# Designing a minibinder against chemotaxis protein CheW

The target is chemotaxis protein CheW from Eubacteriales.

Target sequence: MAAEVSKQYIIIYLNNIPHAIEIKYIESIIVMQNITRIPKAQSYFKGVINLRGDVVPVMSLRLRLKMDECDYTNSTRIIILKLEEHGAPVGVIVDAVKEVISLDDSDIEKLSYDETEEKASNSLGIGKYKDELISILNVPSIIGGEKKND

Starting binder: NEPPVTREEAYQALREFYEAHNRYMAQLENGEDPDGLGPITEEQFDRISDRAMDLFFRLFNQQ

Predicted structure:
């Protein structure tokens, strides 16, 4: 039956540009709440929230990907991400969440990277959906403490 | 030079920062000490904040 799996992704927007996050990394999606700033933190590290008694770090995905920040709106969301291997949640701020889609391997063109470059890249590849090109986000690289930038 | 930061160390530092932040803000706003732990100085709060920032920056950029 449908044992052959396409992976599921949530489409999010940053500056009206669609990006995809694989659902396996998503613990929850919440509305914006007050974020407690840490003085002198990197601009993308917005601070922490208290999520049901857990202190969760929150970053701006726009700034993490070197885009300009924008004012928050009623569409702004915090996506709580969790790497299976690490277990600790990290929140990322996105401009909006649109829909869940399914992509299989034929819908995705991987970028021509070796293994080391792939681990450091913020994108795993480009998905094609409804004639749009959608960057597939490399969640482990974004929230997993990959190599530091020079 | 520095040893790798564990996620446990970084998240503990965030929890300490959050608790210190709440105490420090309560002091500034109301002069209160809700936990009875005594006042937290600006210098102490800055050290706790700097440690949390440092550990989390290292975690995100070292591994």

All structures and binding outcomes here are computed predictions, and none has been measured.

## 1. F60L

Suppose we claim that F60L makes a better predicted binder than the parent sequence, our best so far. Do you agree? The prediction disagrees: the two are about equal. On the binder's second helix, F60 rests against target M59 and I143, whereas leucine only grazes target V90, I143, G144 and G145. The ring seems dispensable, but removing it brings no gain here, so the parent stays.

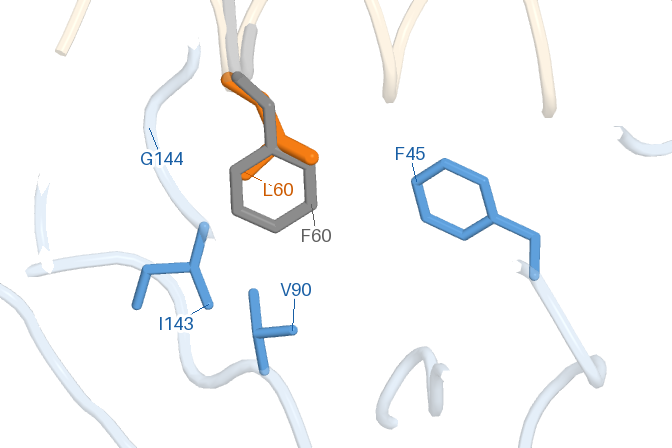
F60L near target F45, V90, I143 and G144, with the old binder overlaid on the new pose, the old side chain gray, the new one orange and target residues blue. Dashes in these pictures mark polar contacts in a single prediction; the text counts only contacts that most of the models share.

## 2. M53L

Would M53L be preferred over the parent sequence for engaging CheW? Yes, it is predicted to bind better. Methionine at this second-helix position meets target K40 and A41. Leucine keeps both and adds target I38 and F45, although binder S49 loses touch with target P39. A compact, branched side chain probably fits these nonpolar loop residues more snugly. M53L is carried forward.

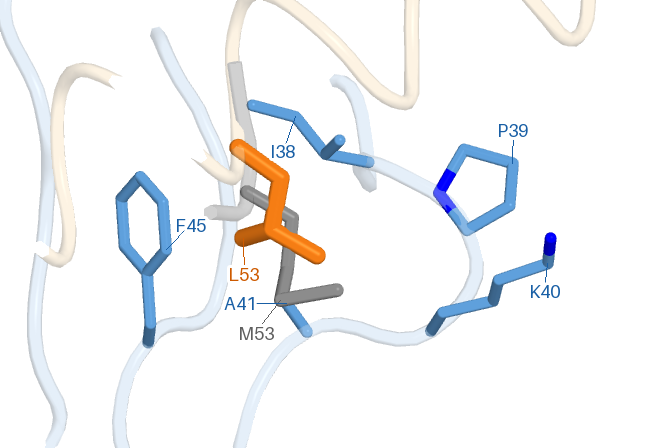
M53L beside target I38, P39, K40, A41 and F45.

## 3. Y11R

Relative to the parent sequence, should Y11R raise or lower predicted binding? Lower it, most likely. Y11, on the binder's first helix, lies against target P57 and A88 and hydrogen-bonds to the backbone of target P89. Arginine trades all this for a salt bridge with target D54. The charge pair apparently cannot replace a ring that offers both nonpolar surface and a well-placed hydroxyl, and tyrosine stays.

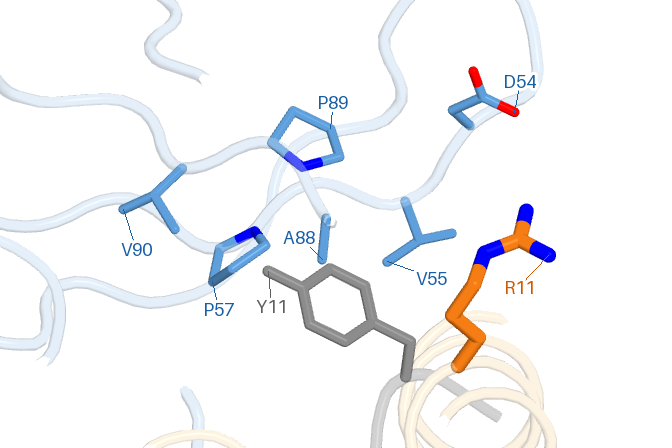
Y11R among target D54, P57, A88 and P89.

## 4. F60L with L53 in place

Here is a claim: with L53 present, F60L improves on the parent sequence. Agree or disagree? Agree, it is predicted to bind better. In this parent, F60 touches target Y44, M59, R64, I143 and G144. Leucine keeps only M59, while binder R15 gains a hydrogen bond to the backbone of target G53.

Perhaps the smaller side chain lets the binder settle differently, though the contacts do not establish this. A substitution that was neutral before can help once another position has changed. F60L joins the parent.

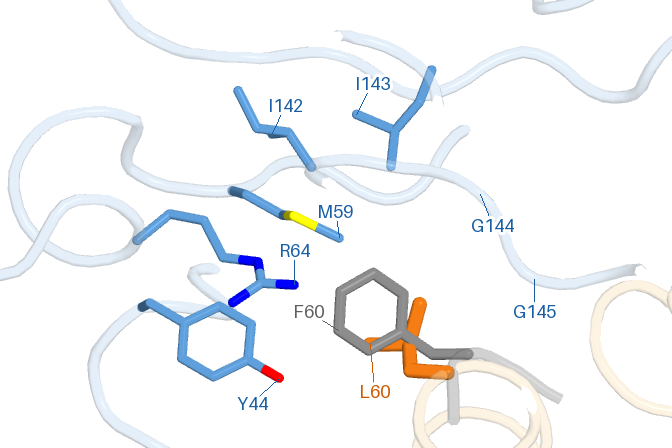
F60L near target Y44, M59, R64, I143 and G144.

## 5. R15I

Would we choose R15I over the parent sequence? No, the parent is predicted to bind far better. R15, on the first helix, leans on target V55 and hydrogen-bonds to the backbone of target G53. Isoleucine retains V55, but its side chain cannot make that bond, and binder R7 also loses target A88. Arginine's reach and polar tip both seem useful here, so we keep it.

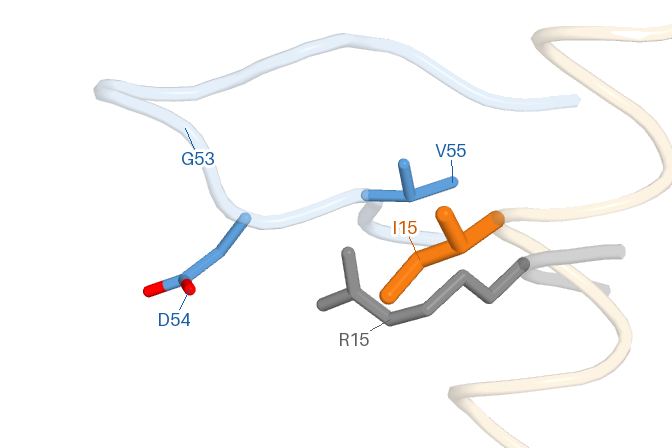
R15I beside target G53, D54 and V55.

## 6. Y11R with L53 and L60 in place

In the present parent sequence, is Y11R expected to strengthen or weaken binding? Most likely weaken it. Arginine pairs with target D54 and this time retains A88, but it still gives up P57 and the P89 backbone bond. Elsewhere, binder R7 bonds to the backbone of target G144 and binder L60 meets target I143, while binder F57 loses target F45. The preference for tyrosine holds in both backgrounds, and the parent is unchanged.

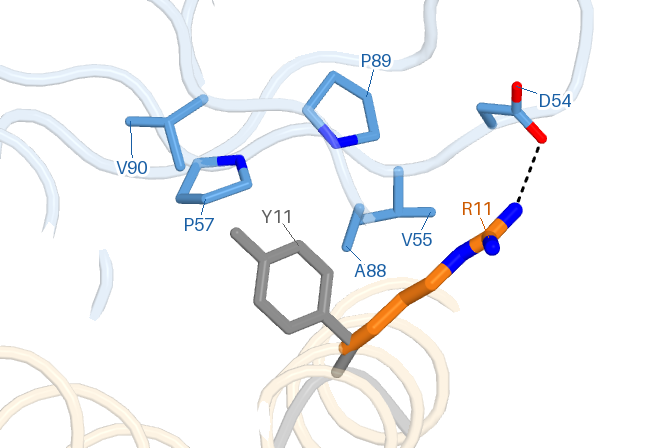
Y11R with target D54, P57, A88 and P89.

## 7. L59I

Someone claims that L59I binds better than the parent sequence. Do you agree? The prediction says it binds worse. L59, on the second helix, has no consistent contact with CheW, and isoleucine merely brushes target G144 and G145. Binder R7 gains a backbone bond with target I143, but the bond from binder R15 to target G53 disappears, as does the contact of binder F57 with target F45. Isoleucine branches close to the backbone and suits helices less well, which may unsettle the binder's fit. Leucine stays.

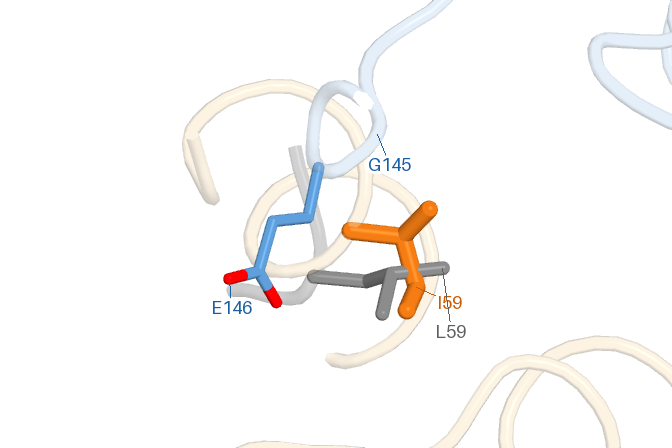
L59I near target G145 and E146.

## 8. S49K

Is S49K preferable to the parent sequence for engaging CheW? No, it is predicted to bind far worse. The small serine on the second helix lightly touches target I38 and P39. With lysine, no reliable bound arrangement emerges, so we have no new contacts to read. A long, charged side chain may be hard to accommodate beside this nonpolar stretch of loop. We keep serine.

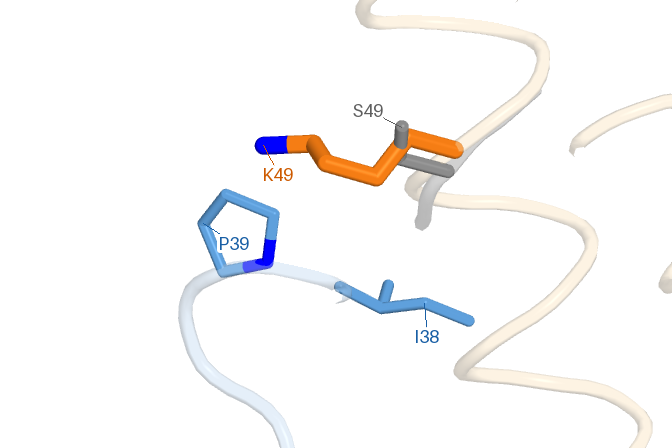
S49K beside target I38 and P39.

## 9. N61D and Q63I

Should N61D and Q63I together raise or lower predicted binding relative to the parent sequence? Raise it, most likely. Position 61, on the second helix, makes no lasting target contact as either residue. At the binder's tail, Q63 touches target G144, and isoleucine keeps that contact while adding target L83. Binder F57 also picks up target Y44. The added nonpolar contact is a plausible explanation, but the substitutions arrive together and neither can take the credit alone. Both are carried forward.

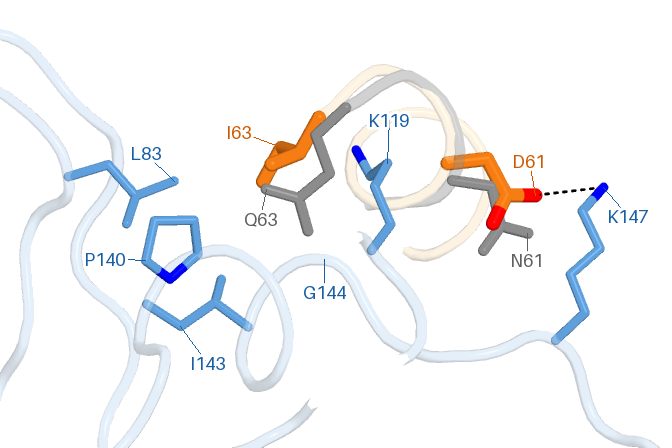
Q63I and N61D, with the old binder overlaid on the new pose and target L83, P140, I143 and G144 drawn.

## 10. F17D

Take the claim that F17D improves on the parent sequence. Agree or disagree? Disagree, as predicted binding is far worse. From the first helix, F17 spreads across target T36, R37, I38 and P39 and reaches V48 on a strand. With aspartate, the complex cannot be placed with confidence. Swapping a broad ring for a short, charged group probably removes packing and makes it costly to shut out water. Phenylalanine stays.

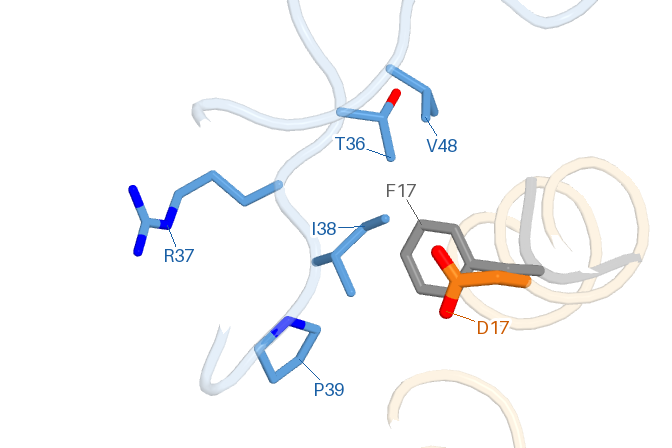
F17D at target T36, R37, I38, P39 and V48.

## 11. Y11G

Would Y11G be favored over the parent sequence? No, the parent is predicted to bind far better. Y11 covers target P57, A88 and P89 and bonds to the P89 backbone. Glycine holds none of these, and a new contact between binder L14 and target V48 does not compensate. Glycine may also loosen the helix. With arginine faring poorly too, the tyrosine side chain itself seems to matter, and it remains.

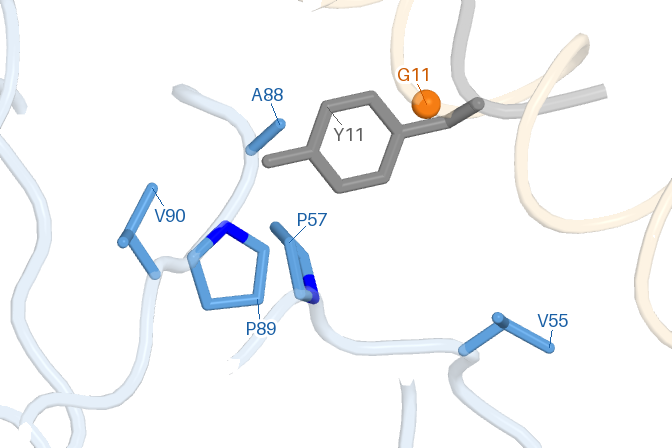
Y11G near target P57, A88 and P89.

## 12. F17V

What is F17V expected to do to binding, relative to the parent sequence? Lower it, most likely. Of the patch that phenylalanine covers, valine reaches only target I38. Contacts shift around it: binder L14 meets target V48, binder Y18 hydrogen-bonds to target N50, and the binder's own F45 meets target P39, while binder L53 loses target K40. Valine does less harm than aspartate, suggesting that this site wants both nonpolar character and breadth. The parent stands.

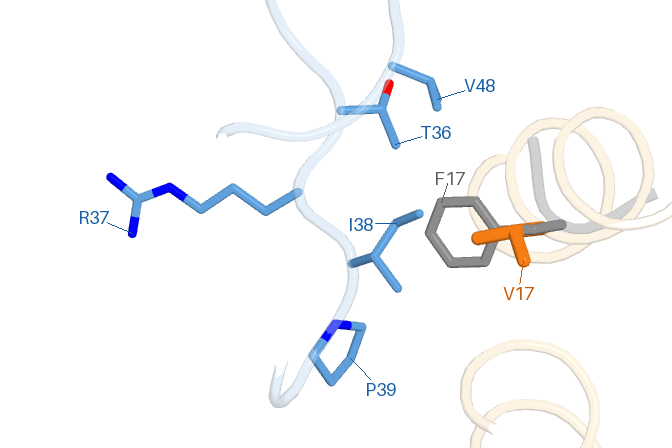
F17V at target T36, R37, I38, P39 and V48.

## 13. L14E

Now the claim is that L14E outperforms the parent sequence. Do you agree? The prediction is firmly against it, with far worse binding. L14 sits on the first helix against target P57, and glutamate leaves no trustworthy bound arrangement. The likely difficulty is burying a negative charge on a nonpolar surface. A position with little listed contact can still be demanding, and we keep leucine.

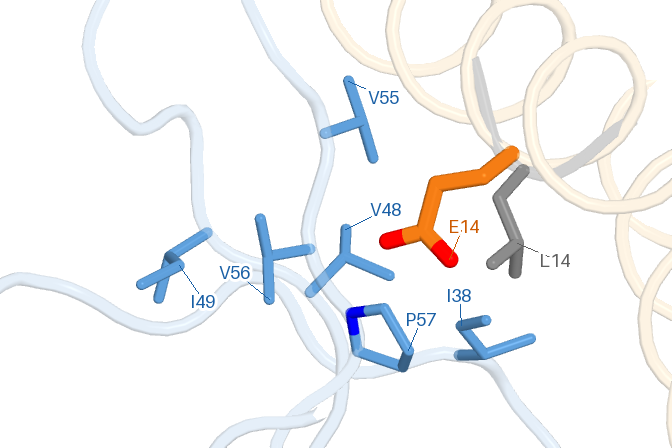
L14E overlaid on the earlier design's pose, near target I38, V48, V55 and P57.

## 14. S49V

Would S49V be preferred over the parent sequence? No, neither is predicted to bind better. Valine turns serine's glancing contact with target I38 and P39 into firmer packing against P39. Binder D46 gains a salt bridge with target K40, but binder R7 loses its bridge with target E84 and binder F17 loses target R37. These changes may offset one another. The position tolerates valine far better than lysine, but with no gain, serine stays.

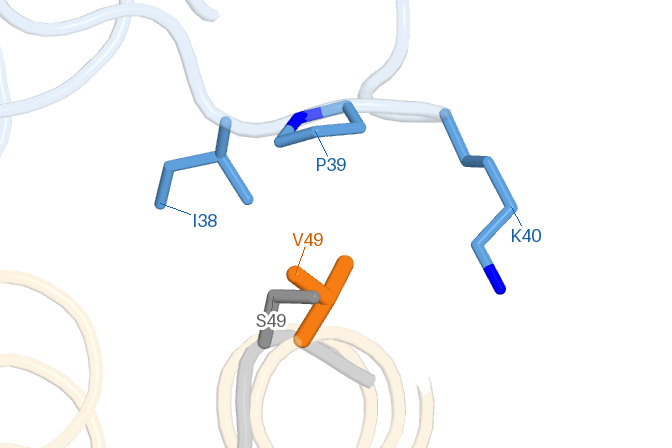
S49V beside target I38, P39 and K40.

## 15. L53M and L60F

Would restoring the starting residues with L53M and L60F raise or lower predicted binding relative to the parent sequence? Lower it, and by a large margin. Methionine keeps target I38, K40 and A41 but loses F45. Phenylalanine exchanges leucine's contact with target G144 for M59, V90 and I143. Binder L14 and S49 gain contacts, while binder R7 loses target E84 and G87 and binder F57 loses target F45. We cannot divide the loss between the substitutions, but it agrees with the earlier gains from each leucine. Both leucines stay.

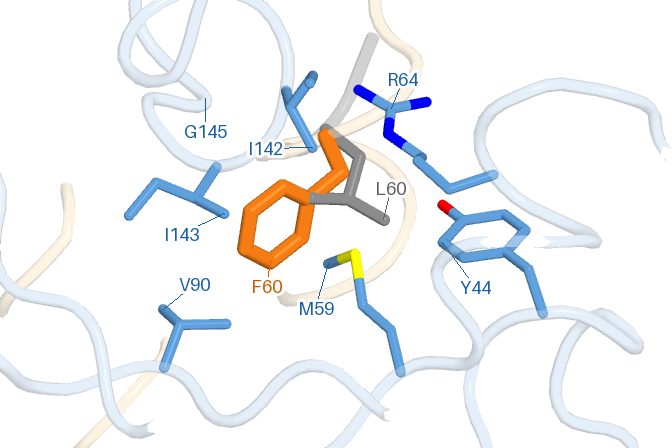
L60F, with the old binder overlaid on the new pose, near target M59, V90 and I143.

## 16. R7E

Consider the claim that R7E binds better than the parent sequence. Agree or disagree? Disagree, since the two are predicted to be about equal. R7, early in the first helix, forms a salt bridge with target E84 and lies along G87 and A88. Glutamate loses the bridge, keeps both loop contacts and hydrogen-bonds to the A88 backbone. Binder I63 also gains target P140. The bridge therefore appears replaceable, though the parent keeps arginine.

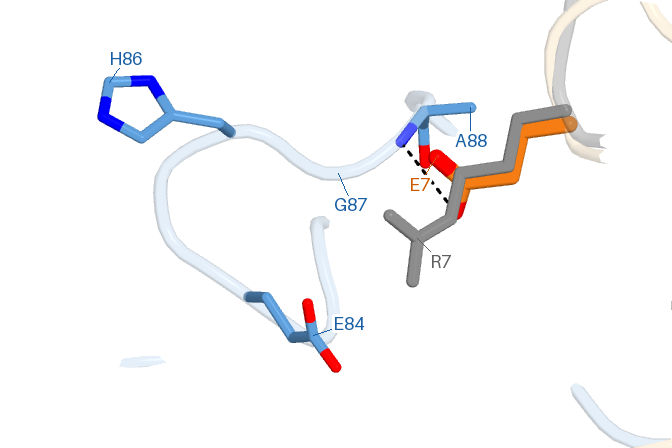
R7E near target E84, G87 and A88.

## 17. R7Y and I63Q

Would a design with R7Y and I63Q be preferred over the parent sequence? No, the parent is predicted to bind better. Tyrosine retains target A88 but loses E84 and G87, and glutamine no longer holds target L83 or G144. The result fits a useful role for I63, but the change at position 7 could also be responsible. Neither substitution is kept.

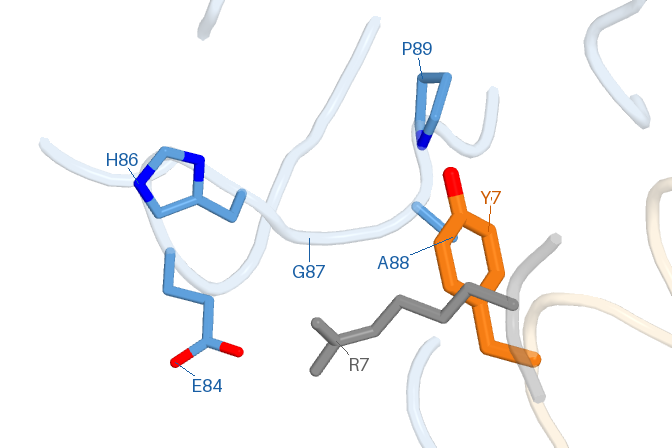
R7Y near target E84, G87 and A88.

## 18. L14F

Relative to the parent sequence, should L14F raise or lower predicted binding? Lower it sharply. Leucine touches target P57, while phenylalanine also reaches target I38, F45, V48 and V55. Yet binder R7 loses target E84 and G87, and binder Y18 loses target V48. The larger ring may act as a wedge that displaces its neighbors, so more contact at one position need not mean a better interface. Leucine stays.

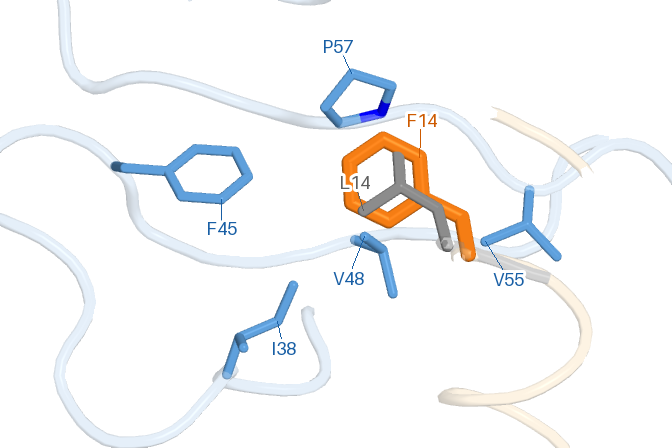
L14F among target I38, F45, V48, V55 and P57.

## What does CheW want from a binder?

The best design overall carries M53L, F60L, N61D and Q63I. It is predicted to bind far better than the starting binder, with a confidently modelled interface.

Final binder: NEPPVTREEAYQALREFYEAHNRYMAQLENGEDPDGLGPITEEQFDRISDRALDLFFRLLDQI

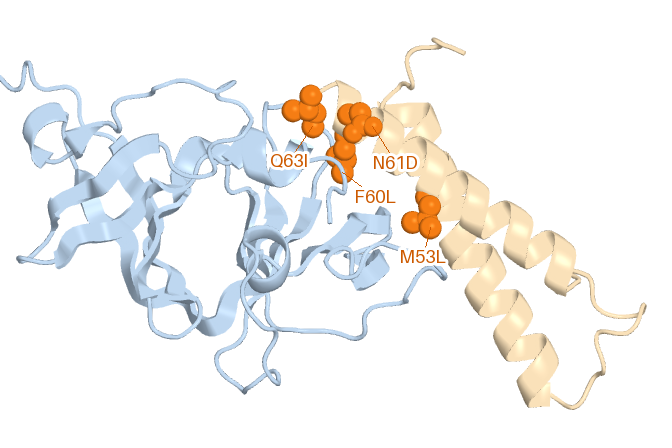
The final complex, with the target pale blue, the binder pale orange and the side chains that differ from the start as orange spheres.

On the binder's first helix, the predictions favor tyrosine at 11, covering target P57 and A88 and bonding to the P89 backbone, and a broad nonpolar ring at 17, spanning target T36 to P39 and V48. Between them, position 14 favors a medium-sized nonpolar side chain against target P57, and position 15 favors arginine, which reaches the target G53 backbone. Position 7 accepts either charge.

On the second helix, they favor leucine at 53 against target I38 and F45 and, with that in place, leucine at 60. A nonpolar residue at 63, near target L83, may help, though its effect is never separated from other substitutions. Binder Y18, H21, D50, F56 and F57 also contact the target in the final model, but no design tests them.

The predictions argue against negative charge at 14 or 17, a ring at 14, a small residue at 11 or 17, arginine at 11, lysine at 49, and isoleucine at 15 or 59. Above all, they favor well-sized nonpolar side chains and hydrogen bonds to CheW's backbone over simply adding bulk or salt bridges.